Client: My minibinder covers a largely hydrophobic, mostly helical surface of a Halomonas DsrE family protein, with a few charged residues around it.

The target sequence is MVDDVSRLITLSRAPYDSNTLREGLDVALVAAAFGEPVTLLFQGQGVLALVKDQAAGAPGQKAVHPILAMLEMYDIDELLVAEESLLRLGLAAEQLIPAAQVISNAELAALYRGGRDILHF

The starting binder is PIHFYNISPSTLRRIYRRARSIISSFYDFVDDLLDGNDDDGDDDENKEELAELPEEFKEFIRSILEDLLQ

A model of the two together, with the target as the first chain:
Amino acid sequence: MVDDVSRLITLSRAPYDSNTLREGLDVALVAAAFGEPVTLLFQGQGVLALVKDQAAGAPGQKAVHPILAMLEMYDIDELLVAEESLLRLGLAAEQLIPAAQVISNAELAALYRGGRDILHF
Amino acid sequence: PIHFYNISPSTLRRIYRRARSIISSFYDFVDDLLDGNDDDGDDDENKEELAELPEEFKEFIRSILEDLLQ
């Protein structure tokens, strides 16, 4: 019972292009409501959800910030970001909110090999 | 042994579908409270209401699970 494995939810869609990111975050909140430990992995364009609020006037930006507040309220604090995805988008880790934890390709592989239930969005 | 908190992906999706409108309402409520941070005099009540949301949501989600396990 000491080896609780968190539920892994992966988020790969841009926050402003579809409802898919929102749906993944909703499922994370439901899982957290049952007391399951939840880990979020942002990859691909999903990493854009965690970019700091530095682009004044960006049209879809405010749709994400209430979601981030909800995650904090529900004790979802493992917000992992695939380093390769940042590199592909030309983003630096310093552009992400402080809660974001950038992980290497080796750490990403360990996540996938860890035997957790994974939900992809 | 079956754990209460090890919910299958299909059951989790069914719960989400039943809960999605209330989740949307929680997002709207949180957004309104965060936009109202600079109201004077009402801040303590707004922050207290925000702190109650996780428990209200958890109770609602738990009730849906109990219905599904019937």

Consultant: All structures and binding changes here come from computation rather than experiment. Each candidate is compared with the reference, the best design so far, and its mutations carry forward only if it improves on it. Mutated positions are always the binder's, and the residues they touch are the target's.

Client: Is Y16→T/P54→M/I61→L predicted to make it bind better? On the first helix, Y16 touches target E23, D26 and V27, hydrogen-bonding to D26. On the second, P54 meets M73 and Y74, and I61 meets V30, A33 and F34.

Consultant: Yes, predicted binding goes up, and this becomes the reference. T16 keeps D26 and V27 without the hydrogen bond, M54 adds a backbone hydrogen bond to Y74, and L61 keeps V30 and F34. Replacing proline frees a backbone NH, which may help, but no single mutation can take the credit.

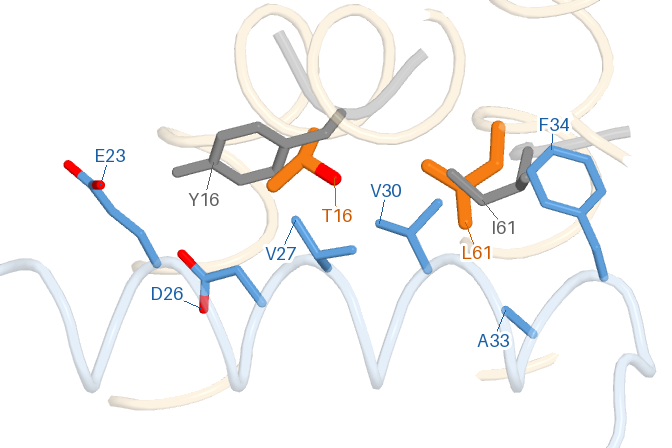
Y16→T and I61→L near target D26, V27, V30 and F34, with old side chains gray, new ones orange and target residues blue. Each close-up shows one of several predicted models, with close polar atoms joined by dashes; the text goes by what most predictions agree on, which may be fewer bonds.

Client: What's the outcome of L12→S/Y27→E/L61→I? On the first helix, L12 rests against target R7, V27 and A31, while Y27 touches R22, L29, I67 and M70 and hydrogen-bonds to D26. L61 meets V30 and F34.

Consultant: A large predicted reduction. The binder cannot be placed reliably, so its new contacts are unknown. Swapping two bulky side chains for serine and glutamate plausibly removes much of its hydrophobic grip.

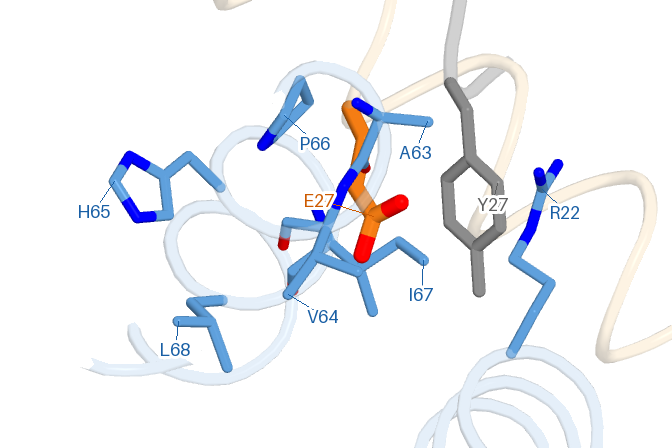
Y27→E, laid onto the reference pose, near target R22, P66 and I67.

Client: Suppose P1→S/P9→T were present. Would it be modelled as a poorer binder? P1 has no lasting contact, and P9, early in the first helix, touches target L119.

Consultant: No, a better one by prediction, and the new reference. S1 remains free and T9 still touches L119, so the contacts don't explain the gain or show which mutation matters.

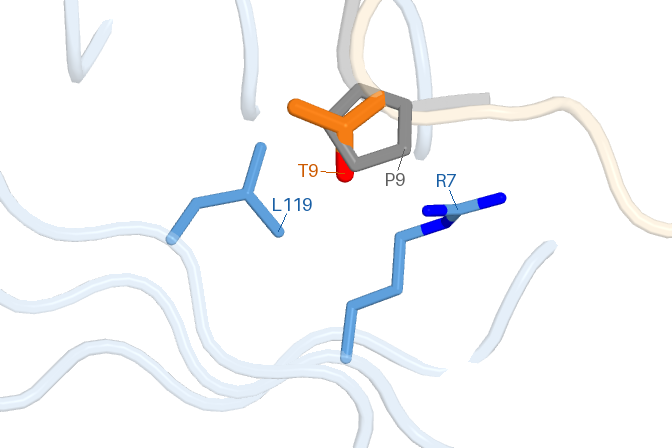
P9→T beside target R7 and L119.

Client: If the reference acquires L12→Y/Y27→F, which way does computed binding move? L12 now touches target R7, V27, V30 and A31, and Y27 touches R22 and I67.

Consultant: Sharply downward, the prediction says. Both keep their partners, and Y12 even adds a hydrogen bond to E36, but binder T16 loses target V30. The ring at position 12 may be too bulky, though the missing hydroxyl at 27 could also matter.

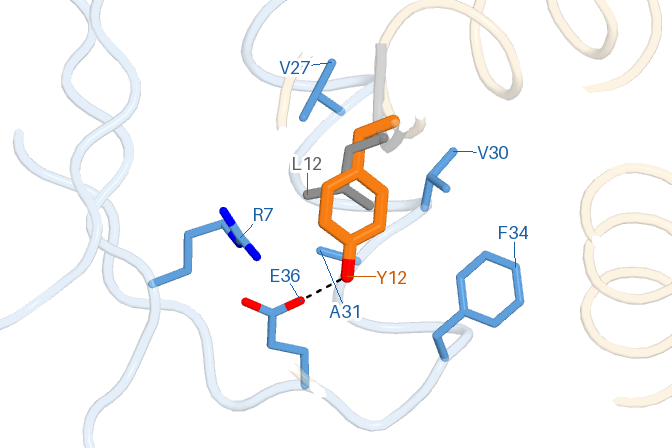
L12→Y among target R7, V27, V30, A31 and E36.

Client: Is L61→Y expected to improve binding? The leucine lies against target V30 and F34.

Consultant: No, it is predicted to bind far worse. Y61 keeps both and reaches A33, but binder T16 loses target V30, binder F57 loses target L29, and binder M54 loses its backbone hydrogen bond. The larger ring probably pushes its neighbours out of place.

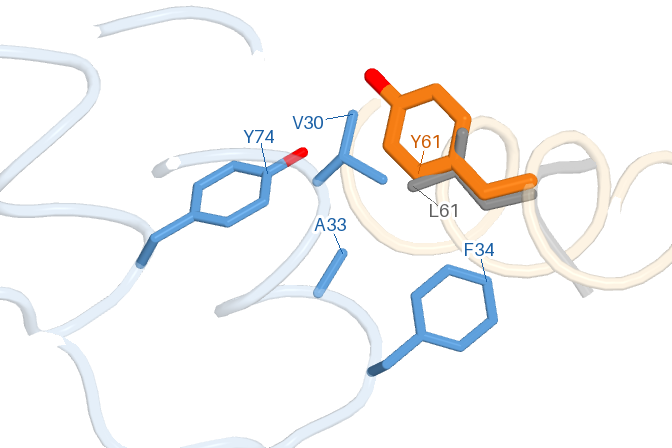
L61→Y near target V30, A33, F34 and Y74.

Client: What comes of H3→L? H3 sits in the opening loop without a consistent target contact.

Consultant: No meaningful shift in predicted binding, so the reference stands. L3 finds no regular partner either, and extra hydrophobicity presumably offers little without a surface to cover.

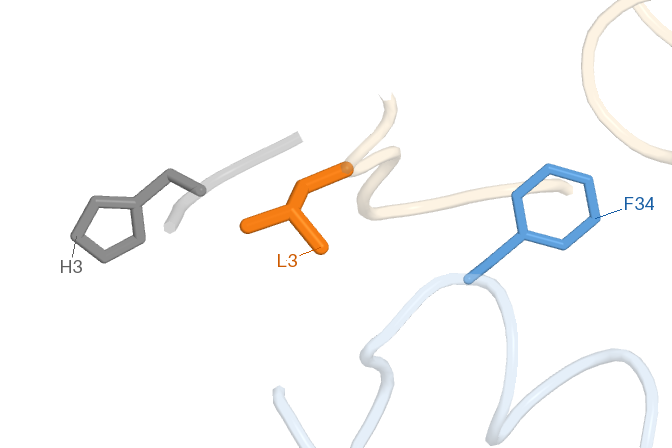
H3→L near target F34, with the reference laid onto the new pose.

Client: Suppose it carried I7→N/L12→F/L61→A. Would predicted binding be poorer? Loop residue I7 touches target F34 and makes backbone hydrogen bonds to R7 and E36. L12 meets R7, V27, V30 and A31, and L61 meets V30 and F34.

Consultant: Yes, far poorer as modelled, with no dependable bound arrangement. Two hydrophobic partners of target F34 become polar or small while position 12 grows, and any of these could contribute.

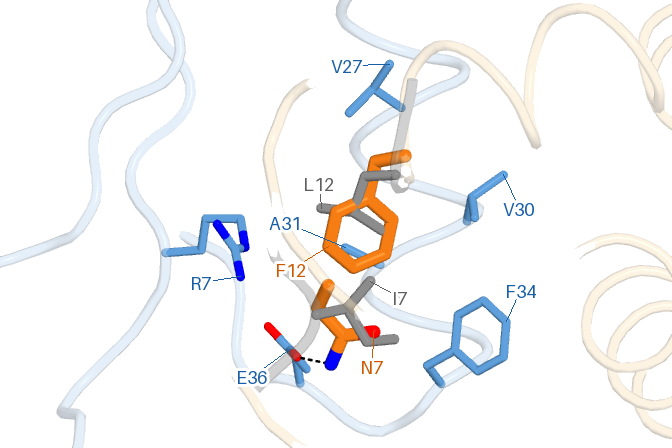
L12→F and I7→N near target R7, V27, F34 and E36.

Client: With R20→K/L34→K, which direction would modelled binding move? Both are on the first helix, where R20 grazes target E23 and L34 rests on P66.

Consultant: Probably nowhere; the prediction stays flat. K20 has no persistent contact, and K34 only brushes H65 and A69. These positions seem peripheral enough to tolerate lysine.

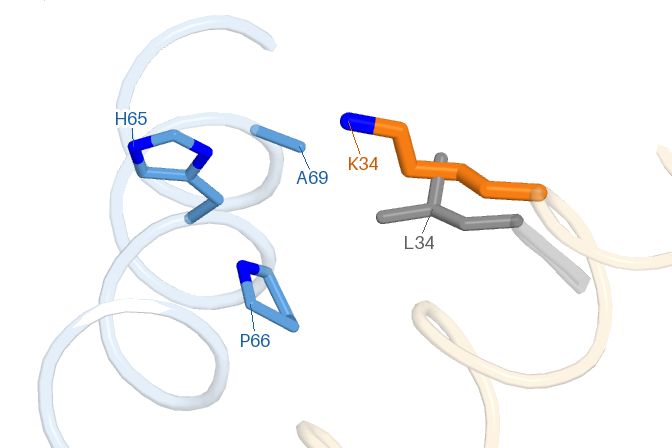
L34→K near target H65, P66 and A69.

Client: Does F4→L/L12→D/F26→I help? F4 has no regular partner, L12 sits against target R7, V27, V30 and A31, and F26, on the first helix, touches M70.

Consultant: No, computed binding is much worse, and the binder's placement is uncertain. Burying aspartate's charge among valines and alanine is a likely cost, even with target R7 nearby, but that mutation isn't isolated.

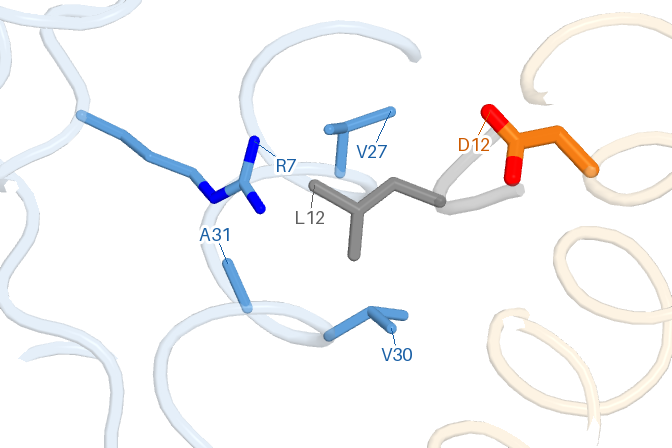
L12→D, laid onto the reference pose, among target R7, V27, V30 and A31.

Client: What's the outcome of S1→P/L12→F? S1 is free of the target, and L12 occupies that same patch.

Consultant: A large reduction in expected binding. P1 stays free and F12 keeps leucine's partners, but binder T16 loses target V30, just as with tyrosine at 12. That again suggests crowding by a ring, although restoring proline also undoes part of an earlier favorable pair.

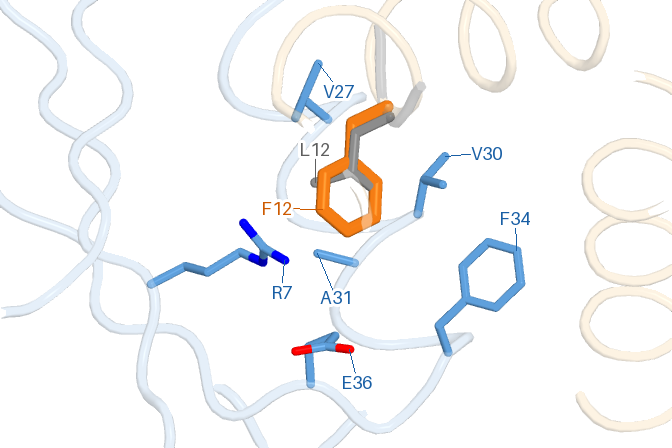
L12→F among target R7, V27, V30 and A31.

Client: Suppose R13→H were present, where the first-helix arginine touches target F121. Would the binder be expected to be poorer?

Consultant: No, it is predicted to be about as good as before. H13 still touches F121, so this contact apparently doesn't require arginine's length or charge.

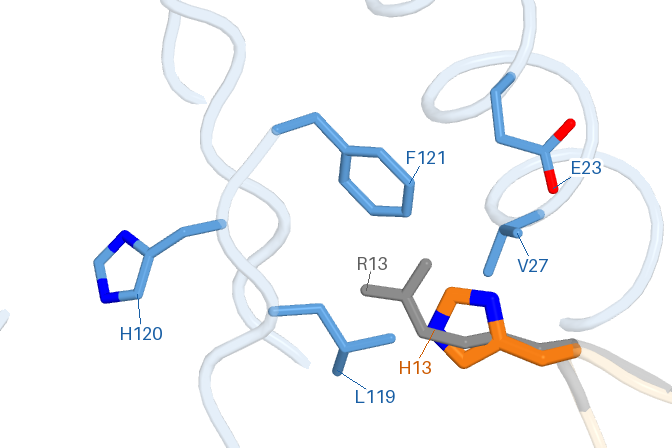
R13→H near target L119, H120 and F121.

Client: If the reference acquires S1→T/R62→H, where does predicted binding go? S1 has no settled contact, and R62, on the second helix, just skims target F34.

Consultant: Most likely nowhere; computed binding is level. T1 stays free and H62 lies more fully against F34, but extra contact at this edge seems to add little.

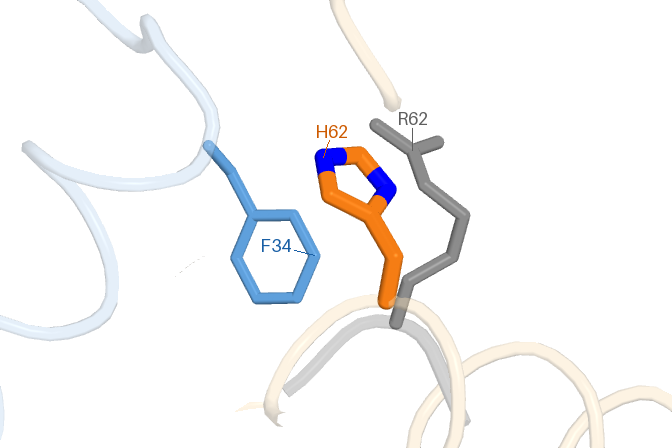
R62→H beside target F34.

Client: Is L34→F/L61→S expected to make it bind better? Binder L34 touches target P66, and L61 touches target V30 and F34.

Consultant: No, predicted binding is worse. The new phenylalanine meets target A69, while S61 leaves its hydrophobic partners and hydrogen-bonds to Y74. Binder L50 loses target M73, and binder M54 loses Y74. The new bond probably fails to repay the lost packing, though either mutation may contribute.

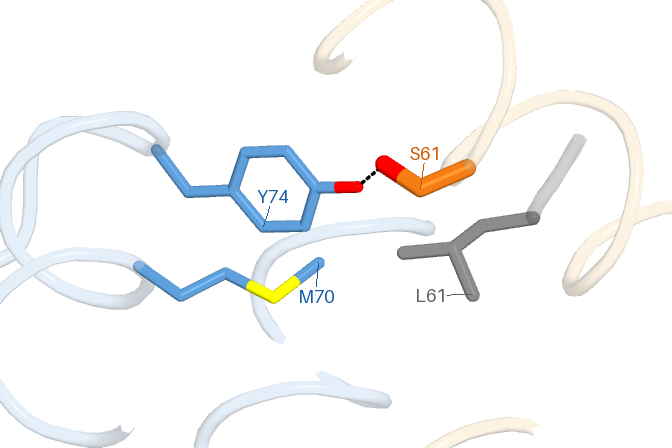
L61→S near target M70 and Y74, with the reference laid onto the new pose.

Client: What results from S8→H/L65→I? Loop residue S8 lightly brushes target R7, and L65, on the second helix, leans on F34.

Consultant: A large predicted drop. H8 has no stable partner and I65 keeps F34, but binder F57 loses target L29 and A33, and binder M54 loses its backbone hydrogen bond. Isoleucine branches close to the backbone and may shift the helix, but its effect can't be separated from the histidine's.

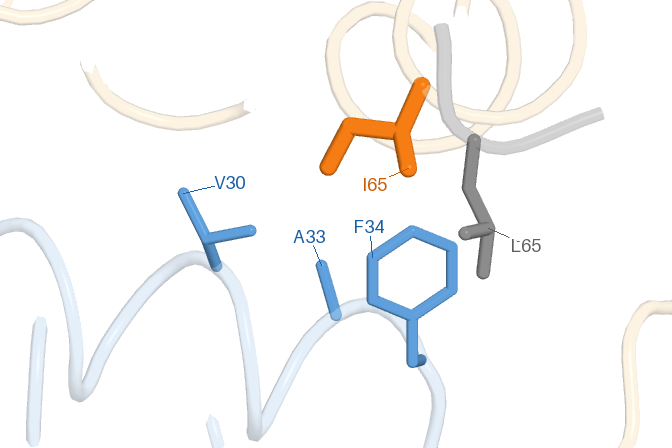
L65→I near target V30, A33 and F34, with the reference laid onto the new pose.

Client: Suppose a candidate had S1→G/M54→R. Would it be expected to bind more poorly? S1 is free, while M54 touches target M73 and Y74, with that backbone hydrogen bond to Y74.

Consultant: Yes, more poorly by prediction. G1 stays free. R54 touches M73, hydrogen-bonds to its backbone and forms a salt bridge with D75, but gives up Y74. Binder I15 also loses target V30, and binder F57 loses L29. Polar links compete with water and may not compensate for that packing.

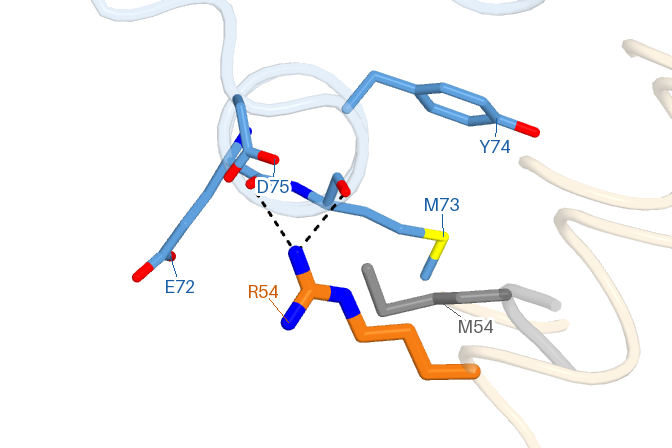
M54→R near target M73, Y74 and D75, with the reference laid onto the new pose.

Client: Which way would I7→W move predicted binding? I7 touches target F34, and its backbone bonds to R7 and E36.

Consultant: Downward, as modelled. W7 keeps the bond to R7 but loses E36 and F34, and binder I2 now touches F34. Tryptophan may be too large for isoleucine's place, rearranging the loop.

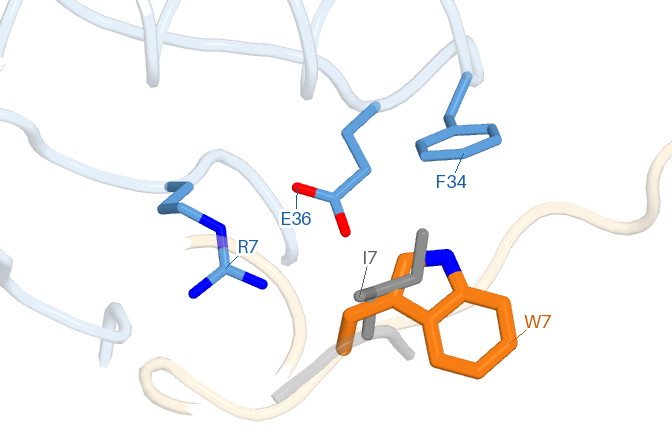
I7→W near target R7, F34 and E36.

Client: Does K58→E improve computed binding? K58, on the second helix, lies against target A33 and Y74.

Consultant: Yes, predicted binding goes up, and this becomes the reference. E58 leaves A33 but stays against Y74 and hydrogen-bonds to it. Binder F26 and V30 gain target M73, although binder M54 loses its backbone bond. A carboxylate is a good acceptor for a tyrosine hydroxyl, and here it seems to come with closer packing nearby.

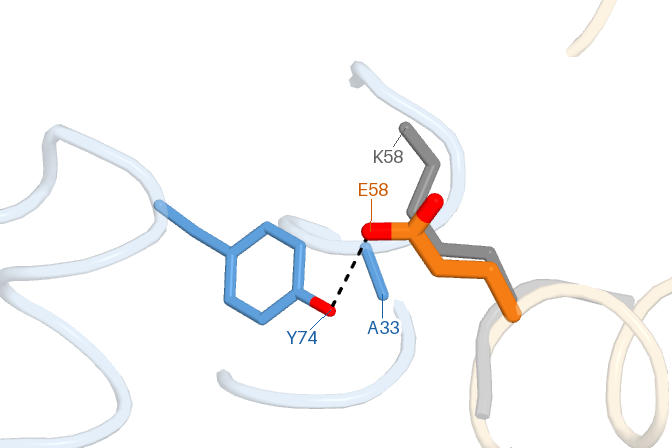
K58→E beside target A33 and Y74.

Client: Which design is best overall?

Consultant: That one, predicted to bind far better than the start. It carries P1→S/P9→T/Y16→T/P54→M/K58→E/I61→L.

Its sequence is SIHFYNISTSTLRRITRRARSIISSFYDFVDDLLDGNDDDGDDDENKEELAELMEEFEEFLRSILEDLLQ

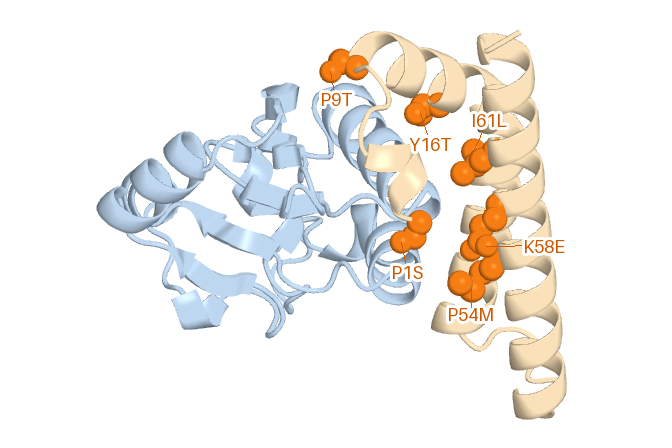
The final complex, with the target pale blue, the binder pale orange and side chains that differ from the start as orange spheres.

Client: What does this target want from a binder?

Consultant: The predictions favor medium-sized aliphatic side chains over target V27, V30, A31 and F34, supplied by binder I7, L12, I15, L61 and L65, with the small T16 alongside. Around target P66, M70, M73 and Y74, they favor hydrophobic cover from binder F26, Y27, V30, L50, M54 and F57, plus a hydrogen-bond acceptor at 58. Several of these assignments rest on contacts alone. Binder positions 3, 13, 20 and 62 look tolerant.

The predictions argue against large rings at binder positions 7 and 61. Every candidate that replaces L12 or shrinks L61 also fares worse, though always alongside other mutations. Leucine is the favored choice at both, and hydrogen bonds or salt bridges that come at the expense of hydrophobic packing are best avoided.